# Design review: a minibinder for Arachis ADP-ribosyl cyclase/cyclic ADP-ribose hydrolase

Target sequence: MASLSSLSVVSESKYDIFVSFRGVDTRRGFLSHLIKALNQKQIEIYVDYKLREGTQISHSLLTAIEESEISLIIFSQDYASSKWCLDELVKIMKCRKEKGQTAIPIFYDVDPSCVRHQRGSYVDALSGHRKTSSAAQLLMLKEALNEAANLSGLHSSNFGSDAALIDEIVKRVLQRLNEKCQGDLQGLVGMYEPITELESLLCKE

Starting binder: SMLARVIKEYFPEEGLIVFLGERQLERLKAKHRELIKEGKTKEAKEVEKKIKKKEKEVEKDAKELIKKGRDKILELASQ

All structures and outcomes here are computed, not measured by experiment.

## L to I at position 3, L to A at 20, E to V at 57

In the starting baseline, binder L3 rests on target V189 and E193, L20 on target Q42 and L177, and E57 grazes Q42. With these edits, the binder is predicted to bind far less strongly, and the baseline stays. No reliable pose emerges. Losing most of the nonpolar side chain at 20 is a plausible cause, though it is not tested alone.

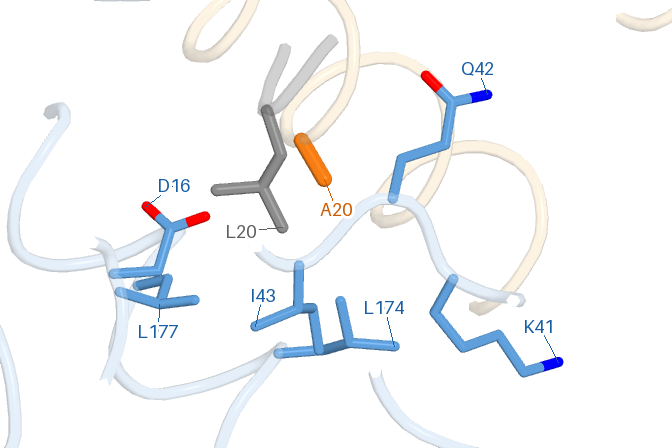
L to A at position 20, with the old side chain gray, the new one orange, and target residues including Q42 and L177 blue. The close-ups each come from a single predicted structure, whose polar contacts are dashed; a bond that most other predictions lack is treated as absent in the text.

## F to D at position 19, L to Q at 20, Q to N at 24

On the binder's second helix, F19 contacts target S8, V9, C181 and G183, and L20 meets target Q42 and L177. Binder Q24 lies against target Q42 and E44, hydrogen-bonding to the Q42 backbone. Predicted affinity stands far below the baseline's. The candidate cannot be placed confidently, perhaps because burying two polar replacements costs them favorable contact with water.

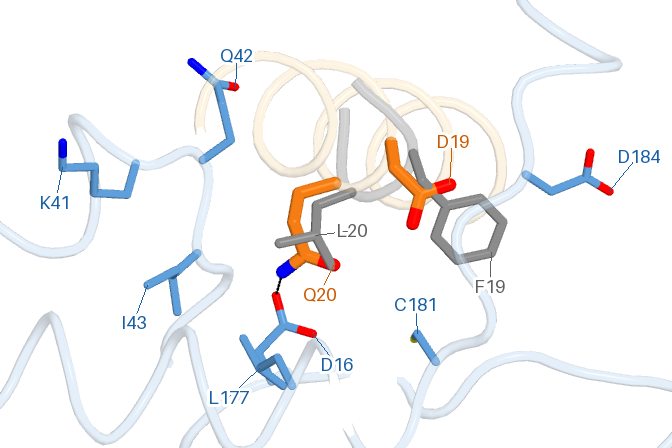
L to Q at position 20 and F to D at 19, with target Q42, L177 and C181.

## E to Y at position 13, R to I at 23, Q to N at 24

Binder E13 forms a salt bridge with target K41, R23 pairs with target D16 and E69, and Q24 bonds to the target's Q42 backbone. The edits leave a weaker predicted binder and are dropped. Y13 contacts target L174 and Q175, I23 only brushes target S11, and N24 keeps the backbone bond. Lost charge pairs probably matter, including one between binder R27 and target E44.

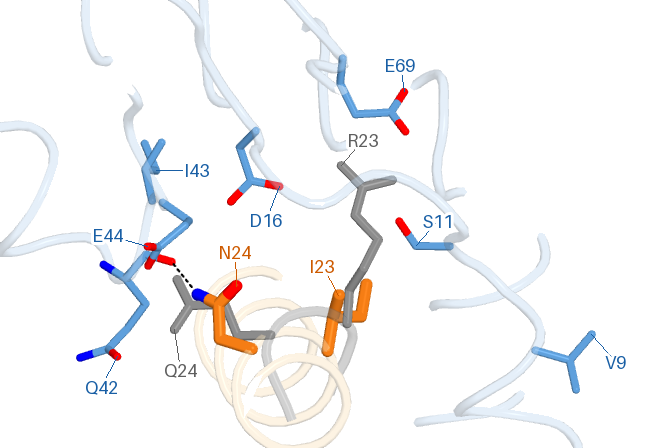
R to I at position 23 and Q to N at 24, with target D16, Q42 and E69.

## A to D at position 4, I to L at 17, L to E at 20

Binder A4 touches target Q186, I17 sits against target K41 and Q42, and L20 against target Q42 and L177. Against the baseline, modelled binding is far weaker, with no trustworthy pose. Alanine, glutamine and glutamate at 20 now all accompany large losses, suggesting a need for nonpolar bulk, although each comes with other edits.

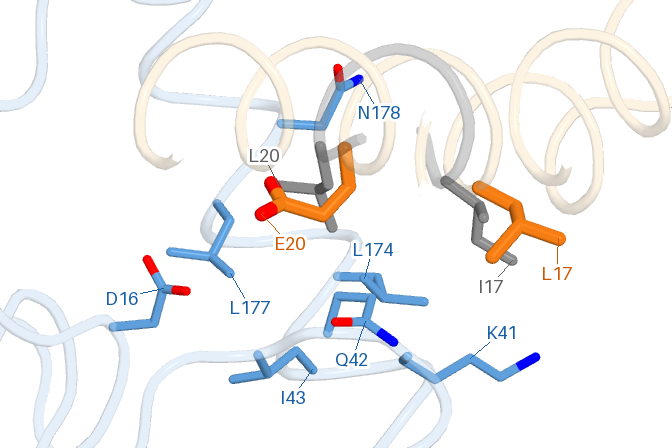
L to E at position 20 and I to L at 17, with target K41, Q42 and L177.

## E to Y at position 13, F to L at 19, A to Y at 62

Binder E13 pairs with target K41, F19 lies by target V9 and C181, and A62 on the third helix meets target Y192. The prediction flags an affinity loss, so the baseline holds. The pose is uncertain; removing the salt bridge or crowding Y192 with a second ring could be responsible.

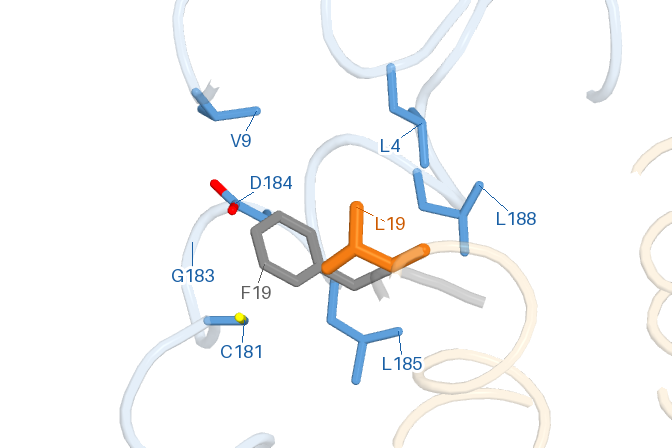
F to L at position 19, with target V9, C181 and L185.

## A to L at position 4, E to Q at 22, I to L at 66

Binder A4 contacts target Q186, E22 touches target L4 and hydrogen-bonds to target Y192, and I66 rests on target Y192 and E193. Computed binding stays about where it is, and the edits are not adopted. Binder Q22 keeps only the contact with target L4, and neither new leucine holds a steady contact. Binder E59 no longer sits near target E199, so reduced repulsion may offset the lost packing.

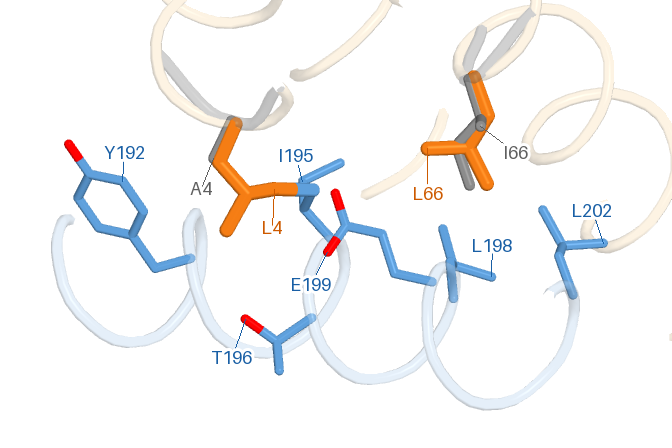
I to L at position 66 and A to L at 4, with the old binder overlaid on the new pose beside target Y192, T196 and E199.

## F to V at position 19, R to H at 27

Binder F19 lies by target V9 and C181. Binder R27 hydrogen-bonds to target S13, rests along K14 and Y15, and forms salt bridges with D16 and E44. So edited, the binder is expected to bind much less strongly, and no dependable pose is found. Histidine, shorter and mostly neutral, probably cannot sustain the arginine's network.

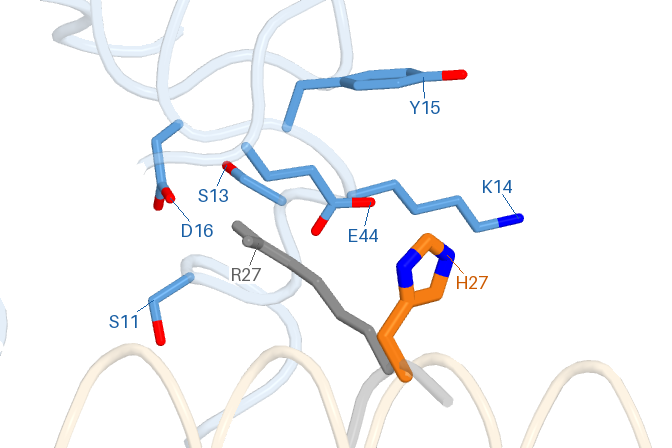
R to H at position 27, with target S13, D16 and E44.

## I to F at position 7, K to V at 8

I7 and K8, on the binder's first helix, both lean on target L185. Predicted affinity falls below the baseline's. Neither replacement keeps a steady target contact, suggesting that a rigid ring and a short branched side chain together fit this leucine poorly.

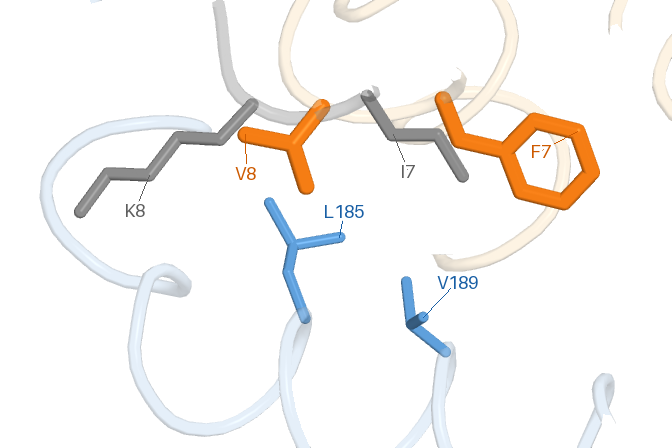
I to F at position 7 and K to V at 8, with target L185 and V189.

## K to Q at position 8, I to V at 17, E to A at 22

Binder K8 touches target L185, I17 meets target K41 and Q42, and E22 contacts target L4 and Y192. These edits make a stronger predicted binder, which becomes the baseline. Q8 and V17 keep their partners, A22 has no steady contact, and binder F19 gains target D184. The contacts do not clearly explain the gain; shedding an acid near an acidic target helix may help.

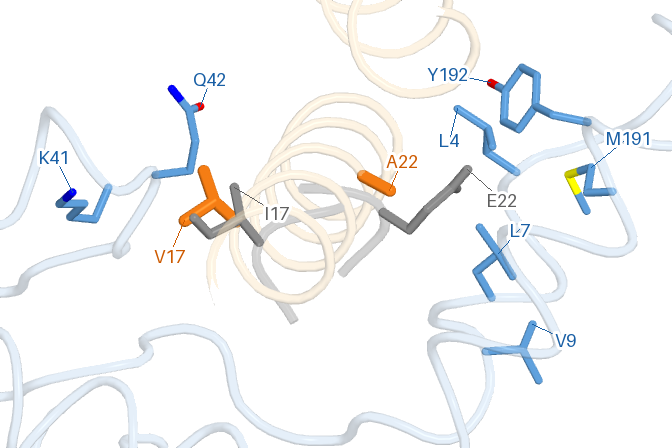
E to A at position 22 and I to V at 17, with target L4, K41, Q42 and Y192.

## G to A at position 21, Q to M at 24

Binder G21 scarcely reaches target Q42, while Q24 bonds to that residue's backbone and touches target E44. Compared with the baseline, modelled binding is stronger, and both edits carry forward. A21 now rests on Q42, and M24 covers Q42 and E44 without the hydrogen bond. Closer packing may contribute, as may alanine's greater preference for a helix.

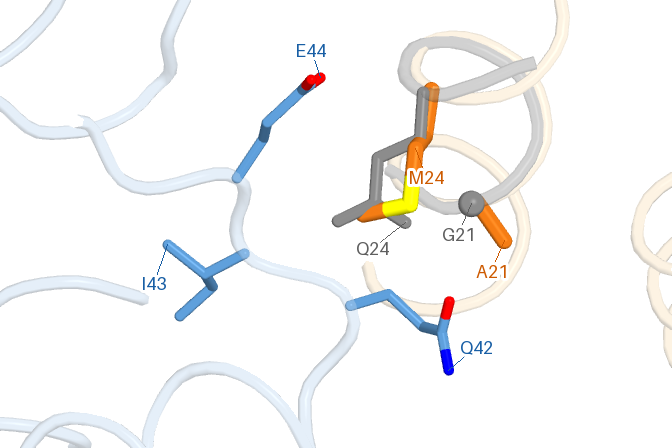
Q to M at position 24 and G to A at 21, with target Q42, I43 and E44.

## V to D at position 17, R to H at 70

Binder V17 sits against target K41 and Q42, while R70 forms salt bridges with target E193 and E197 and a hydrogen bond with T196. The prediction flags a large affinity loss, and the baseline stands. D17 only grazes Q42, H70 merely touches E193, and binder E13 loses its bridge to K41. Weakening both patches likely explains the drop.

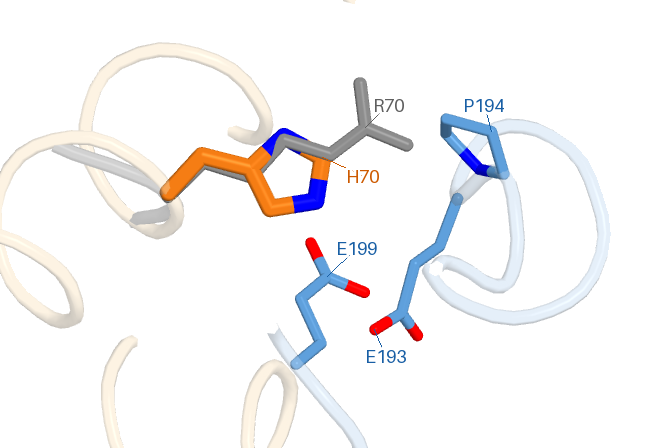
R to H at position 70, with the old binder overlaid on the new pose beside target E193, P194 and E199.

## R to E at position 23, R to N at 70

Binder R23 pairs with target D16 and E69, and R70 with target E193 and E197. Predicted binding goes down sharply, and the candidate has no reliable pose. Both acidic patches lose a positive partner, and glutamate at 23 would probably add repulsion.

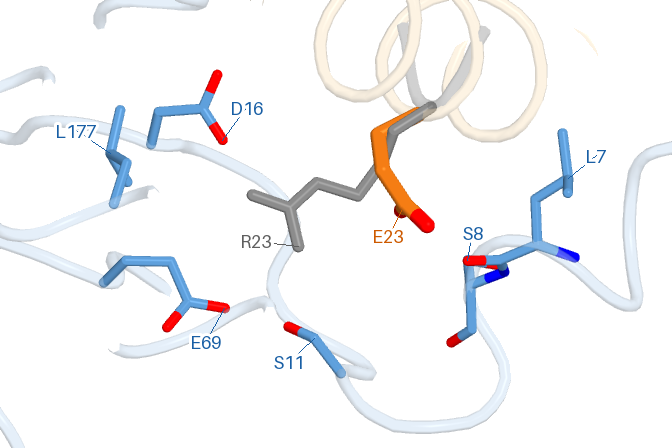
R to E at position 23, overlaid on the baseline pose beside target D16 and E69.

## S to H at position 1, L to Y at 16

The binder's terminal S1 brushes target Q186 and V189, while L16 rests on target L174 and N178. With these edits, the binder is predicted to bind far less strongly, so neither is kept. H1 meets Q186, and Y16 adds target L177 and C181, hydrogen-bonding to the L177 backbone. These added contacts do not explain the loss, though the larger ring might shift the binder's seating.

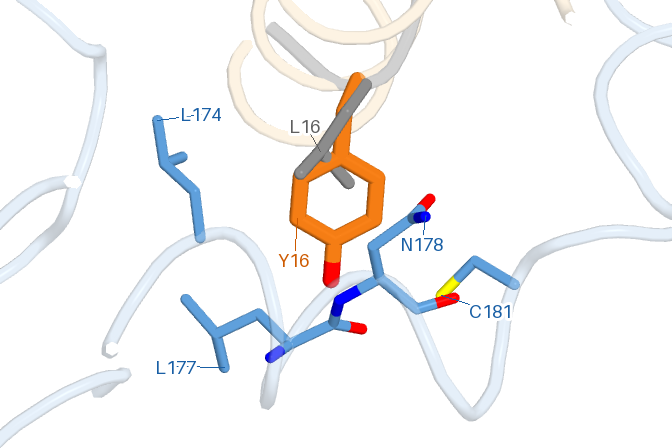
L to Y at position 16, with target L174, L177, N178 and C181.

## L to M at position 3, R to P at 23, R to T at 70

Binder L3 contacts target V189 and E193, R23 pairs with target D16 and E69, and R70 with target E193 and E197. Computed affinity lies far below the baseline's, with no confident placement. Besides removing two positive charges, the candidate puts proline inside the second helix, where it probably disrupts backbone hydrogen bonding.

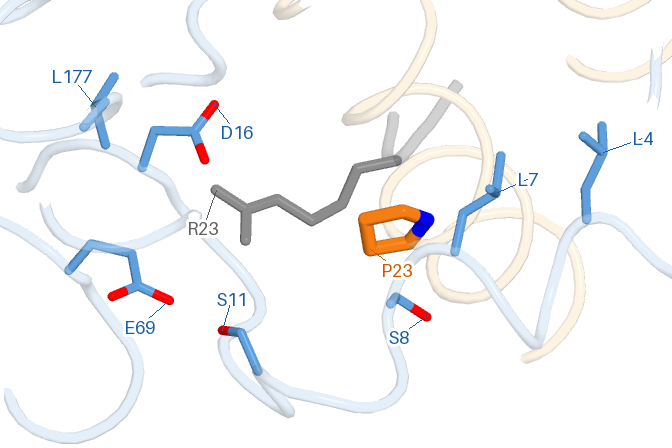
R to P at position 23, overlaid on the baseline pose beside target S11, D16 and E69.

## K to H at position 54, R to N at 70

Binder K54 hydrogen-bonds to target Q42, and R70 engages target E193, T196 and E197. The edits leave a much weaker predicted binder and are set aside. H54 barely reaches Q42 and N70 barely reaches E193, while other contacts persist. This suggests that reach and positive charge matter at one or both positions.

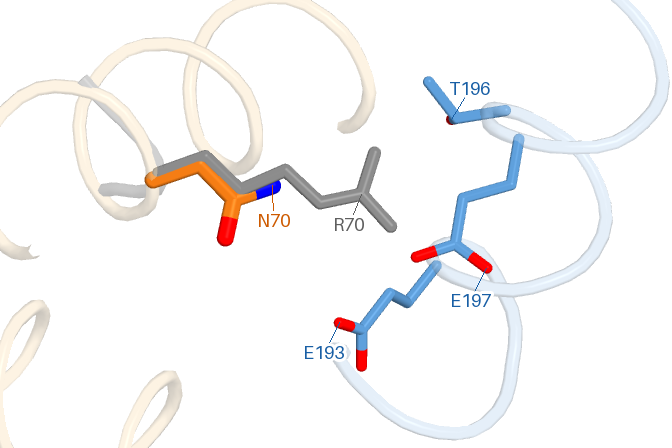
R to N at position 70, with target E193, T196 and E197.

## F to V at position 19, D to M at 61

In the current baseline, binder F19 contacts target L7, C181 and D184, while D61 has no steady partner. Predicted binding goes up, and both edits are kept. V19 nestles against target C181, D184 and L185, and M61 reaches target Q42, although binder R23 loses its bridge to target D16. The new packing may outweigh that loss, but neither edit is isolated. Valine's acceptability here points to histidine at 27 as the likelier problem when those two are combined.

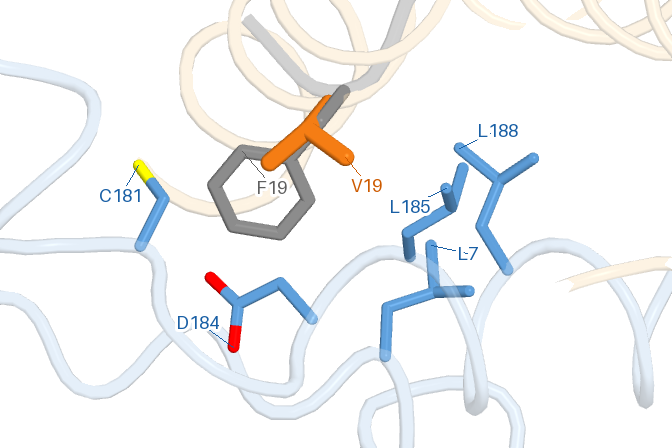
F to V at position 19, with target C181, D184 and L185.

## The resulting design and what the predictions favor

That last candidate is the best overall, with a confident modelled interface and far stronger predicted binding than the start. It carries K to Q at position 8, I to V at 17, F to V at 19, G to A at 21, E to A at 22, Q to M at 24 and D to M at 61.

Final binder: SMLARVIQEYFPEEGLVVVLAARMLERLKAKHRELIKEGKTKEAKEVEKKIKKKEKEVEKMAKELIKKGRDKILELASQ

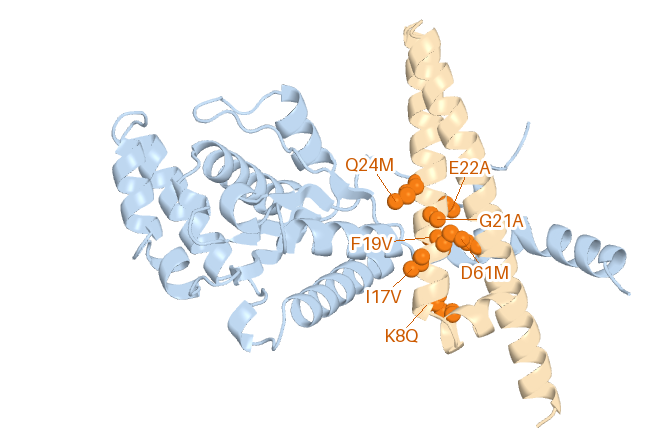
The final complex, with the target pale blue, the binder pale orange, and side chains that differ from the start as orange spheres.

The predictions favor long, positive side chains facing the target's acids: binder R27 at target D16 and E44, and binder R70 at target E193 and E197. Binder R23 is also worth keeping, although it ends up against target V9 and C181 without its salt bridges. So are E13, paired with target K41, and K54, bonded to target Q42.

They also favor nonpolar packing around target Q42, supplied by binder V17, L20, A21, M24 and M61. Aliphatic side chains at binder positions 3, 7, 16 and 19 cover the target from L174 to V189, while binder A62 and I66 rest on target Y192. Position 19 needs no aromatic ring, and 22 and 24 need no side-chain hydrogen bond.

The predictions disfavor small or polar residues at 20, an acid at 17, aromatic replacements at 7, 13, 16 or 62, proline in the second helix, and loss of the interface arginines. Since every candidate combines edits, these preferences for single positions remain inferences.